User: What is the target, and where does the binder sit on it?

Expert: The target is a HIT domain-containing protein from Sphingomonas. The site consists mostly of loops, with some helical surface, and offers prolines, other nonpolar side chains and positively charged residues.

User: Here are the sequences.

Target: MMPPFQGGRAIMWTMALALQAAVTVPRCPLDAPYDPRNPFAQILAGKAPASIVAETPDMIALVPIAWERPGHVLVIPRRAVRNLDDMTATEMADALLLARRIAAAQRRAFGNTGYVIQQNNGGGAQHVCHVHFHVIPNTPVEKVEHATPAQMEGMRARIVAALDASGD

Starting binder: SIDEEFDALFKDFLEKAQKYMDAIEKVKKTKKGKKGDKEIEKIKDAYYLLFSDFVDRYMELQEKAN

Predicted starting complex, target first:
Amino acid sequence: MMPPFQGGRAIMWTMALALQAAVTVPRCPLDAPYDPRNPFAQILAGKAPASIVAETPDMIALVPIAWERPGHVLVIPRRAVRNLDDMTATEMADALLLARRIAAAQRRAFGNTGYVIQQNNGGGAQHVCHVHFHVIPNTPVEKVEHATPAQMEGMRARIVAALDASGD
Amino acid sequence: SIDEEFDALFKDFLEKAQKYMDAIEKVKKTKKGKKGDKEIEKIKDAYYLLFSDFVDRYMELQEKAN
Repeated sequence: MMPPFQGGRAIMWTMALALQAAVTVPRCPLDAPYDPRNPFAQILAGKAPASIVAETPDMIALVPIAWERPGHVLVIPRRAVRNLDDMTATEMADALLLARRIAAAQRRAFGNTGYVIQQNNGGGAQHVCHVHFHVIPNTPVEKVEHATPAQMEGMRARIVAALDASGD
Repeated sequence: SIDEEFDALFKDFLEKAQKYMDAIEKVKKTKKGKKGDKEIEKIKDAYYLLFSDFVDRYMELQEKAN
């Protein structure tokens, strides 16, 4: 739904749509070497804040610093993997199994009726050059562009409580 | 060069992030109770804003690199 506002938000939406239709969105070249100068590498190195909801030996799941739909979680590999082409079969399976566990917890916490798992690779699609799986419940849109620590901790606690209740 | 811009962004972020992490640890060692907790919360707010700004700038450089 496009907002019909006369303000700057309407102009920004129009420009964003034009950029996606006419100009390549910022991307990570498929064949570029892994570059650790990215936000997920900083989280994994302990140099940036993160709200972790679950961990496995090779994956972490965390609350993003921005969302459109409450409950949105990211699953990322601990290994410095640039895109899906470099993931191992075990890592692919582990990522999707964790994502599925997160989706079940989201349903318990939010009552959503569906979800998307989205993983983007390469130019025009991938914006951070470290593999990440979006797990997005179809909760109503309540956009947060810069989550406060309280907002992130609140979301983390809800999802963790739902994970604990499942026993999965 | 664009590579030099990535290096500068990364170095700037790491330097500032370390200052926030050090400040949090200092408060943990020197102040207790609600006063210390409130001060840590304020520092964490700034630390999260620094990281959000870093992510925004990272996205801008990725767009410029193409």

How do they fit together?

Expert: All structures and binding effects here are computed predictions, not measurements. The 66-residue minibinder uses two helices. On the first, Asp3 and Asp7 form salt bridges with target Arg37. On the second, Tyr47, Tyr48, Phe51, Phe54 and Tyr58 cover a surface that includes target Pro39, Pro49 and Pro149. Each variant is made from, and compared with, the template, meaning the best design so far.

User: Is the Asp45Asn + Phe51Leu variant predicted to be the better binder here?

Expert: No, it is predicted to be far worse, with no reliable bound arrangement. In the template, binder Asp45 rests on target Pro149, and Phe51 lies against target Pro39, Ile43, Ala48, Pro49 and Ile65. Leucine may underfill that nonpolar patch, though the two changes are not separated.

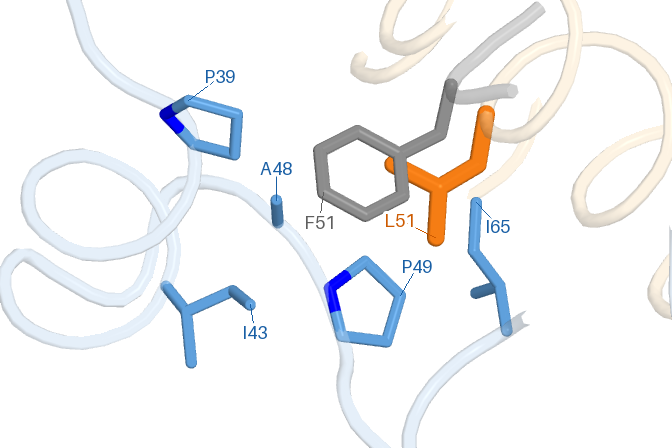
Phe51Leu is shown with the old side chain gray, the new one orange, and target Pro39, Ile43, Ala48, Pro49 and Ile65 blue. These views use one predicted model apiece and draw its polar contacts as dashes; the text follows the consensus of the predictions, so the two can differ.

User: Can you tell me whether Asp3Ser improves or worsens binding to the target?

Expert: Neither; the prediction looks neutral. Serine trades the salt bridge to target Arg37 for a hydrogen bond and keeps the backbone hydrogen bond, while binder Glu63 gains a salt bridge with target Arg27. The charge at position 3 seems dispensable, but the template stays.

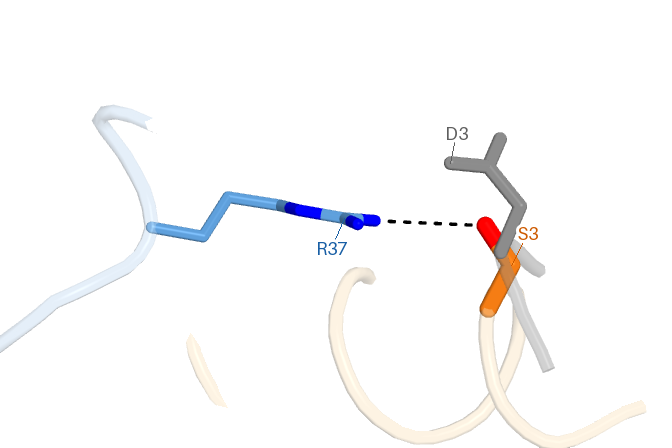
Asp3Ser is shown beside target Arg37.

User: What is the expected affinity change for the Asp7Ala + Phe54Met variant?

Expert: A large predicted decrease, and the binder's placement becomes uncertain. Alanine cannot make Asp7's salt bridge with target Arg37, and methionine replaces a ring resting on target Pro39 and Gln42. Either loss could be responsible.

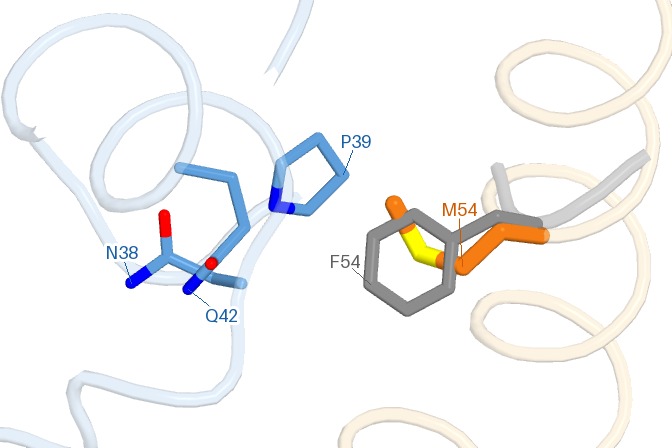
Phe54Met is overlaid on the template's pose, near target Asn38, Pro39 and Gln42.

User: Would you expect Tyr47Leu + Tyr58Ile to loosen this binder's hold on the target?

Expert: Yes, the predicted hold loosens greatly, and no dependable complex emerges. Binder Tyr47 hydrogen bonds to the backbone of target Lys47 and covers Ala48 and Pro49, while binder Tyr58 lies along target Arg37, Asn38, Pro39 and Val128. Smaller aliphatic side chains probably cannot span those surfaces.

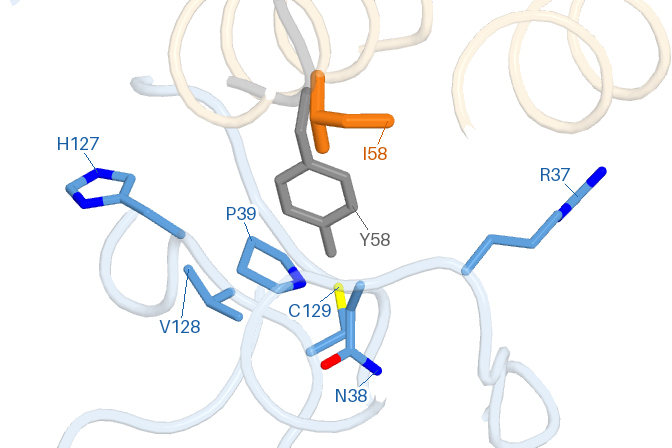
Tyr58Ile is overlaid on the template's pose, near target Arg37, Asn38, Pro39 and Val128.

User: Is Lys44Gln predicted to give the better binder?

Expert: No, it is predicted to be far worse, with no trustworthy placement. Binder Lys44, on the second helix, has no lasting contact with the target, so the contacts do not explain this result.

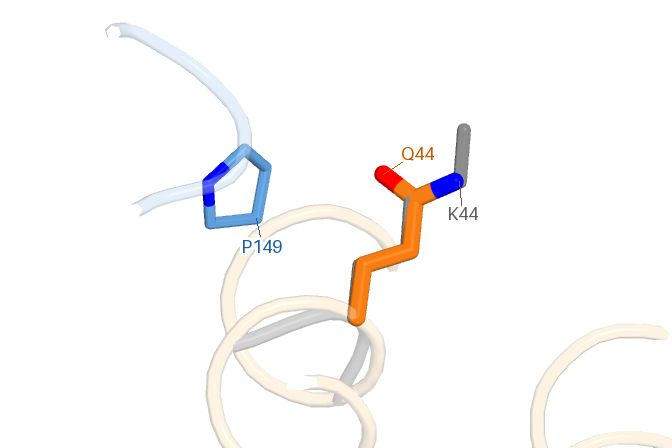
Lys44Gln is overlaid on the template's pose, near target Pro149.

User: Does Val55Leu + Tyr58Ile improve or worsen binding?

Expert: It worsens predicted binding sharply, leaving the complex poorly defined. Binder Val55 fits against target Pro39 and Ile65, where leucine may be too long. Tyr58Ile also removes a broad ring from target Pro39, making it a repeat suspect, though it is not isolated.

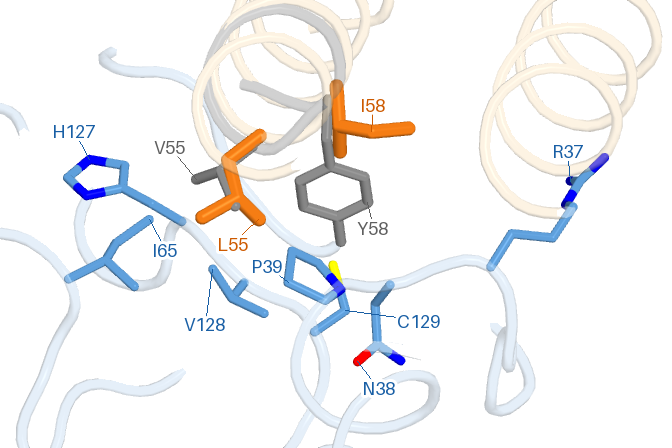
Val55Leu + Tyr58Ile is overlaid on the template's pose, near target Arg37, Pro39, Ile65 and Val128.

User: What affinity change is expected for Met21Arg?

Expert: A large predicted increase, and this variant becomes the template. On the first helix, Met21 only grazes target Gly46 and Lys47. Arginine lies against that lysine and hydrogen bonds to its backbone. A long side chain tipped with hydrogen bond donors seems to suit this loop, even though binder Tyr47 loses its own bond to that backbone and binder Met59 eases off target His127.

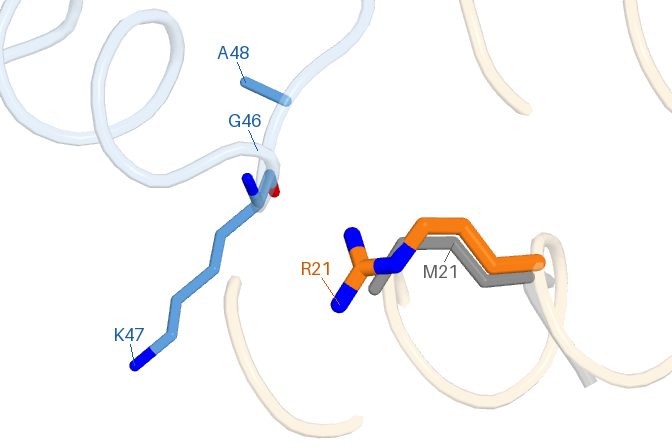
Met21Arg is shown beside target Gly46, Lys47 and Ala48.

User: Would you expect Met59Ser to loosen the hold?

Expert: No, the predicted hold is about the same, and the template stays. Binder Met59 now only brushes target His127 and Val128, so little seems lost when serine makes no steady contact. Binder Asp7's salt bridge with target Arg37 also disappears without evident cost.

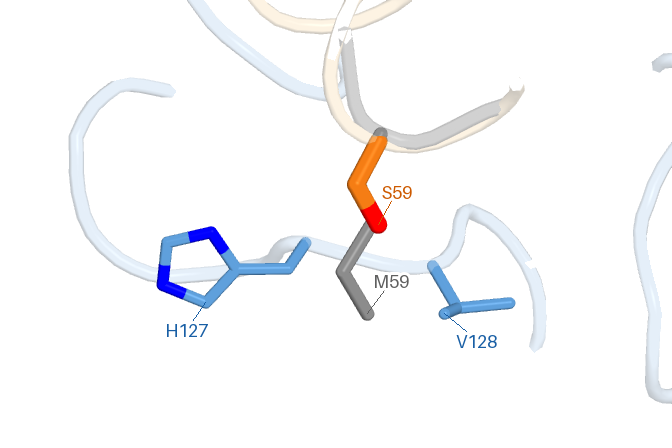
Met59Ser is shown beside target His127 and Val128.

User: Is the Phe54Tyr + Met59Asp variant predicted to bind better?

Expert: Yes, it is predicted to be better, and both changes enter the template. Binder position 54 trades packing on target Pro39 for a hydrogen bond to the backbone of Arg37, presumably through the new hydroxyl. Binder Asp59 forms a salt bridge and a backbone hydrogen bond with target Arg27, and hydrogen bonds to target His127. Both find polar partners, so neither can take sole credit. Binder Ser52 loses contact with target His146.

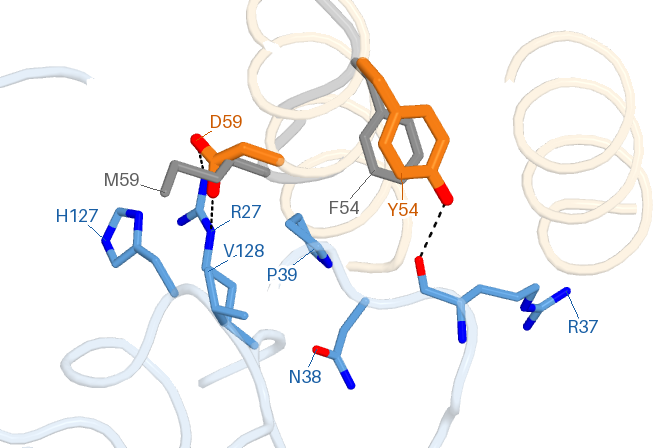
Phe54Tyr + Met59Asp is shown with target Arg27, Arg37, Pro39 and His127.

User: Can you tell me whether Asp7Gln + Asn66Tyr improves or worsens binding?

Expert: Neither; it is predicted to be about neutral and is not kept. Glutamine hydrogen bonds to target Arg37 in place of the salt bridge. At the binder's tail, tyrosine reaches target Pro29 as well as Pro26. Binder Asp3 and Asp59 lose backbone hydrogen bonds, so small gains and losses may cancel.

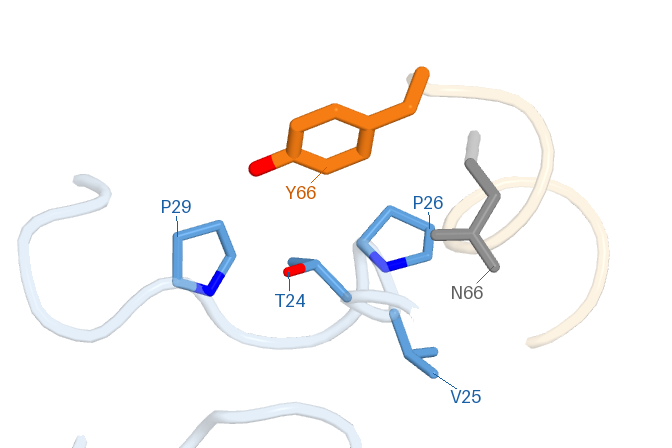
Asn66Tyr is shown with target Thr24, Val25, Pro26 and Pro29.

User: What is the expected affinity change for Arg21Trp + Tyr58Trp?

Expert: A large predicted decrease. Binder Trp21 merely skims target Gly46, giving up arginine's hydrogen bond and packing at target Lys47, which binder Leu14 also stops touching. Binder Trp58 still covers target Asn38 and Pro39 and adds Arg37. That points toward position 21 as the likelier cause, although other contacts shift too.

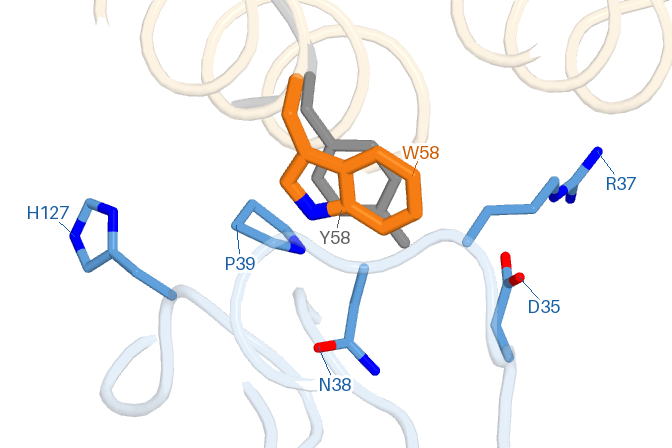
Tyr58Trp is shown with target Asp35, Arg37, Asn38, Pro39 and His127.

User: Would you expect Arg21Trp + Tyr58Ile to loosen the hold?

Expert: Yes, the modelled hold is far looser, with no clear binding position. The binder gives up both arginine's bond to target Lys47 and tyrosine's ring over target Asn38 and Pro39, and both losses may matter.

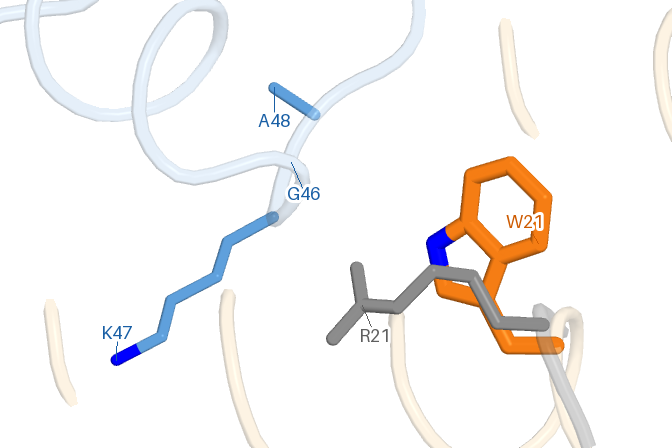
Arg21Trp is overlaid on the template's pose, near target Gly46, Lys47 and Ala48.

User: Is Asp3Glu + Leu49Tyr predicted to be the better binder?

Expert: Yes, it is predicted to be better, and it becomes the template. Binder Glu3 keeps the salt bridge with target Arg37 but drops the backbone hydrogen bond. Binder Tyr49 reaches target Pro149, where leucine makes no steady contact, and aromatic rings often pack well on proline. Nearby, binder Tyr47 gains hydrogen bonds to the backbone of target Lys47 and Ala48, and binder Tyr48 shifts from target Pro49 to Ile65. Either change could contribute.

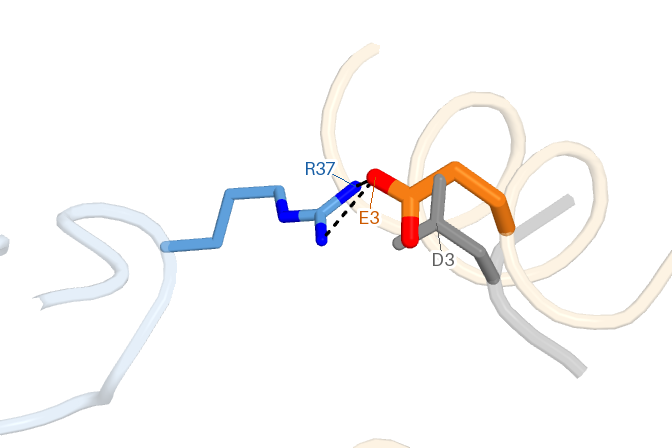
Asp3Glu is shown beside target Arg37.

User: Does Tyr54Glu improve or worsen binding?

Expert: It worsens predicted binding greatly, and no reliable complex remains. Binder Tyr54 hydrogen bonds to the backbone of target Arg37. Glutamate lacks both its ring and its hydroxyl donor. Since earlier templates manage with phenylalanine, the missing ring or the added charge probably matters more than the lost bond.

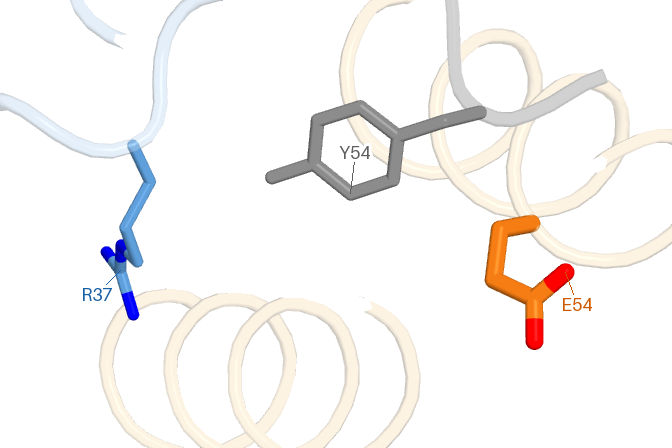
Tyr54Glu is overlaid on the template's pose, near target Arg37.

User: What affinity change is expected for Tyr48Met + Asn66Phe?

Expert: None to speak of is predicted, so the template stays. Binder Met48 loses tyrosine's contacts with target Ile65 and Ala147, including a backbone hydrogen bond, but keeps target Pro149 and Met152 and adds Pro49. Binder Phe66 stays on target Pro26 and swaps Arg27 for Pro29. Nonpolar bulk may suffice at position 48, though new contacts from binder Gln62 and Glu63 could be compensating.

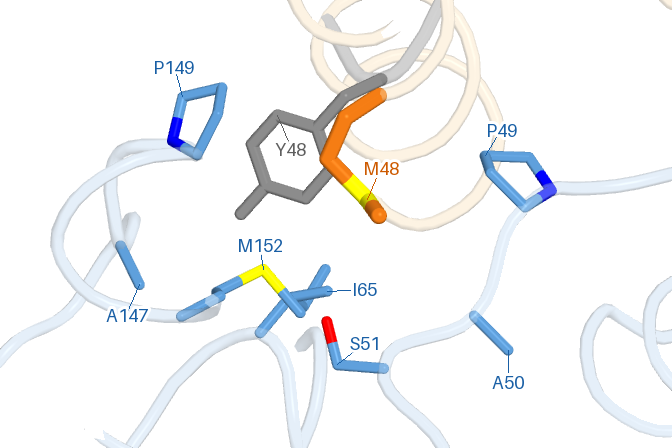
Tyr48Met is shown with target Pro49, Ile65, Ala147, Pro149 and Met152.

User: Would you expect Asp7Leu + Phe51Tyr to loosen the hold?

Expert: Yes, it is predicted to loosen greatly, with the binder's position unresolved. Leucine offers target Arg37 no polar partner, and tyrosine brings a hydroxyl to the nonpolar patch of target Pro39, Ile43, Ala48 and Pro49. Either mismatch could account for it.

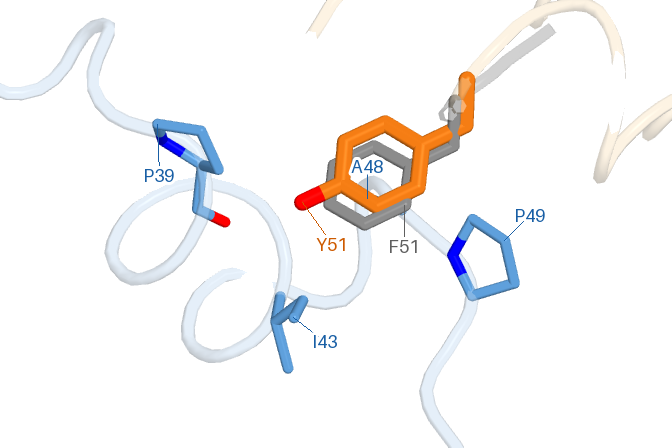
Phe51Tyr is overlaid on the template's pose, near target Pro39, Ile43, Ala48 and Pro49.

User: Is the Tyr47Leu + Phe51Val variant predicted to bind better?

Expert: No, it is predicted to be far worse and has no convincing bound arrangement. Leucine cannot reproduce binder Tyr47's hydrogen bonds to the backbone of target Lys47 and Ala48. Removing both rings probably also leaves target Ala48 and Pro49 poorly covered.

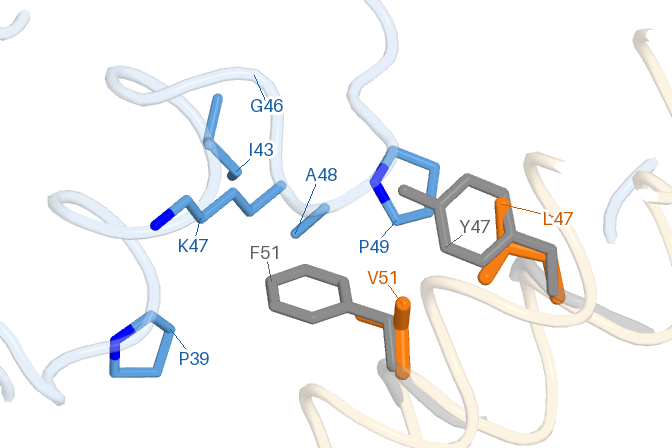
Tyr47Leu + Phe51Val is overlaid on the template's pose, near target Pro39, Ile43, Lys47, Ala48 and Pro49.

User: Can you tell me whether Phe51Val + Asn66Gln improves or worsens binding?

Expert: It worsens predicted binding by a wide margin. Binder Val51 still touches target Ala48 and Pro49 but no longer reaches Pro39 or Ile43, and binder Tyr47 and Tyr48 lose hydrogen bonds to the backbone of target Ala48 and Ala147, respectively. Binder Gln66 keeps asparagine's contacts with target Pro26 and Arg27, so the smaller side chain at 51 is the likelier cause.

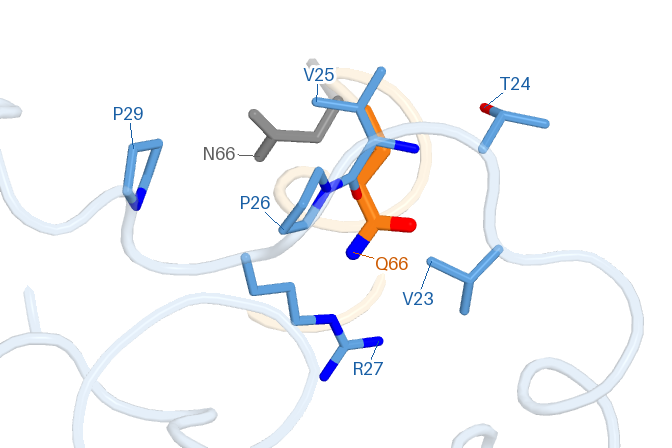
Asn66Gln is shown with target Pro26, Arg27 and Pro29.

User: What is the expected affinity change for Arg21Met + Tyr49Ile?

Expert: A large predicted decrease. Binder Met21 still lies against target Lys47 but loses the hydrogen bond to its backbone, and binder Ile49 loses touch with target Pro149. The effect of Met21Arg alone suggests that position 21 contributes, while the share of position 49 is unknown.

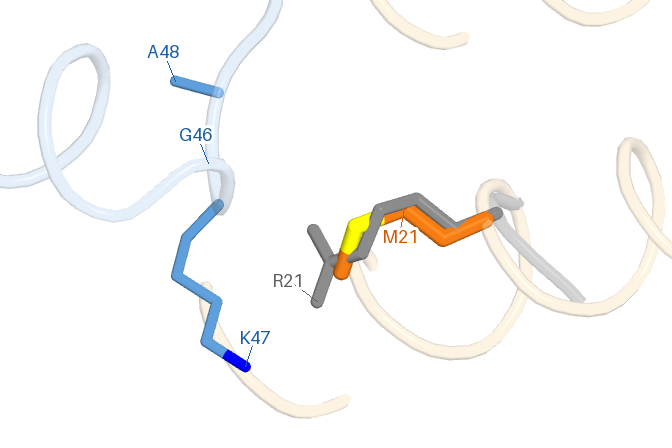
Arg21Met is shown beside target Gly46, Lys47 and Ala48.

User: Which design comes out best overall?

Expert: The template carrying Asp3Glu + Met21Arg + Leu49Tyr + Phe54Tyr + Met59Asp. It is predicted to bind far better than the start, and its interface is modelled with confidence.

Its sequence is: SIEEEFDALFKDFLEKAQKYRDAIEKVKKTKKGKKGDKEIEKIKDAYYYLFSDYVDRYDELQEKAN

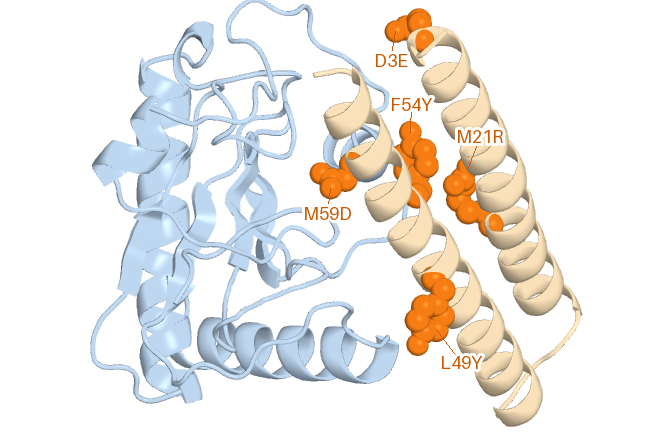
The whole complex shows the target in pale blue and the binder in pale orange, with side chains that differ from the start as orange spheres.

User: What does this target want from a binder?

Expert: The predictions favor an aromatic face on the second helix, centered on binder Phe51 against target Pro39, Ile43, Ala48 and Pro49. Binder Tyr47, Val55 and Tyr58 flank it, and binder Tyr48 and Tyr49 cover target Pro149, although the evidence for these comes from paired changes.

Around that core, they favor side chains that hydrogen bond to the target's backbone. Binder Arg21, reaching target Lys47, has the clearest support, and binder Tyr54 plays a similar part at target Arg37. Acidic residues complement the target's arginines, with binder Glu3 and Asp7 facing Arg37, and binder Asp59 and Glu63 facing Arg27. Binder positions 3 and 7 appear to accept neutral polar residues, 48 methionine, and 66 an aromatic ring.

The predictions disfavor glutamate at binder position 54 and, for unclear reasons, glutamine at 44. They also disfavor variants that replace Arg21 with methionine or tryptophan, put tyrosine at 51, or exchange the rings at 47, 51, 54 or 58 for aliphatic side chains.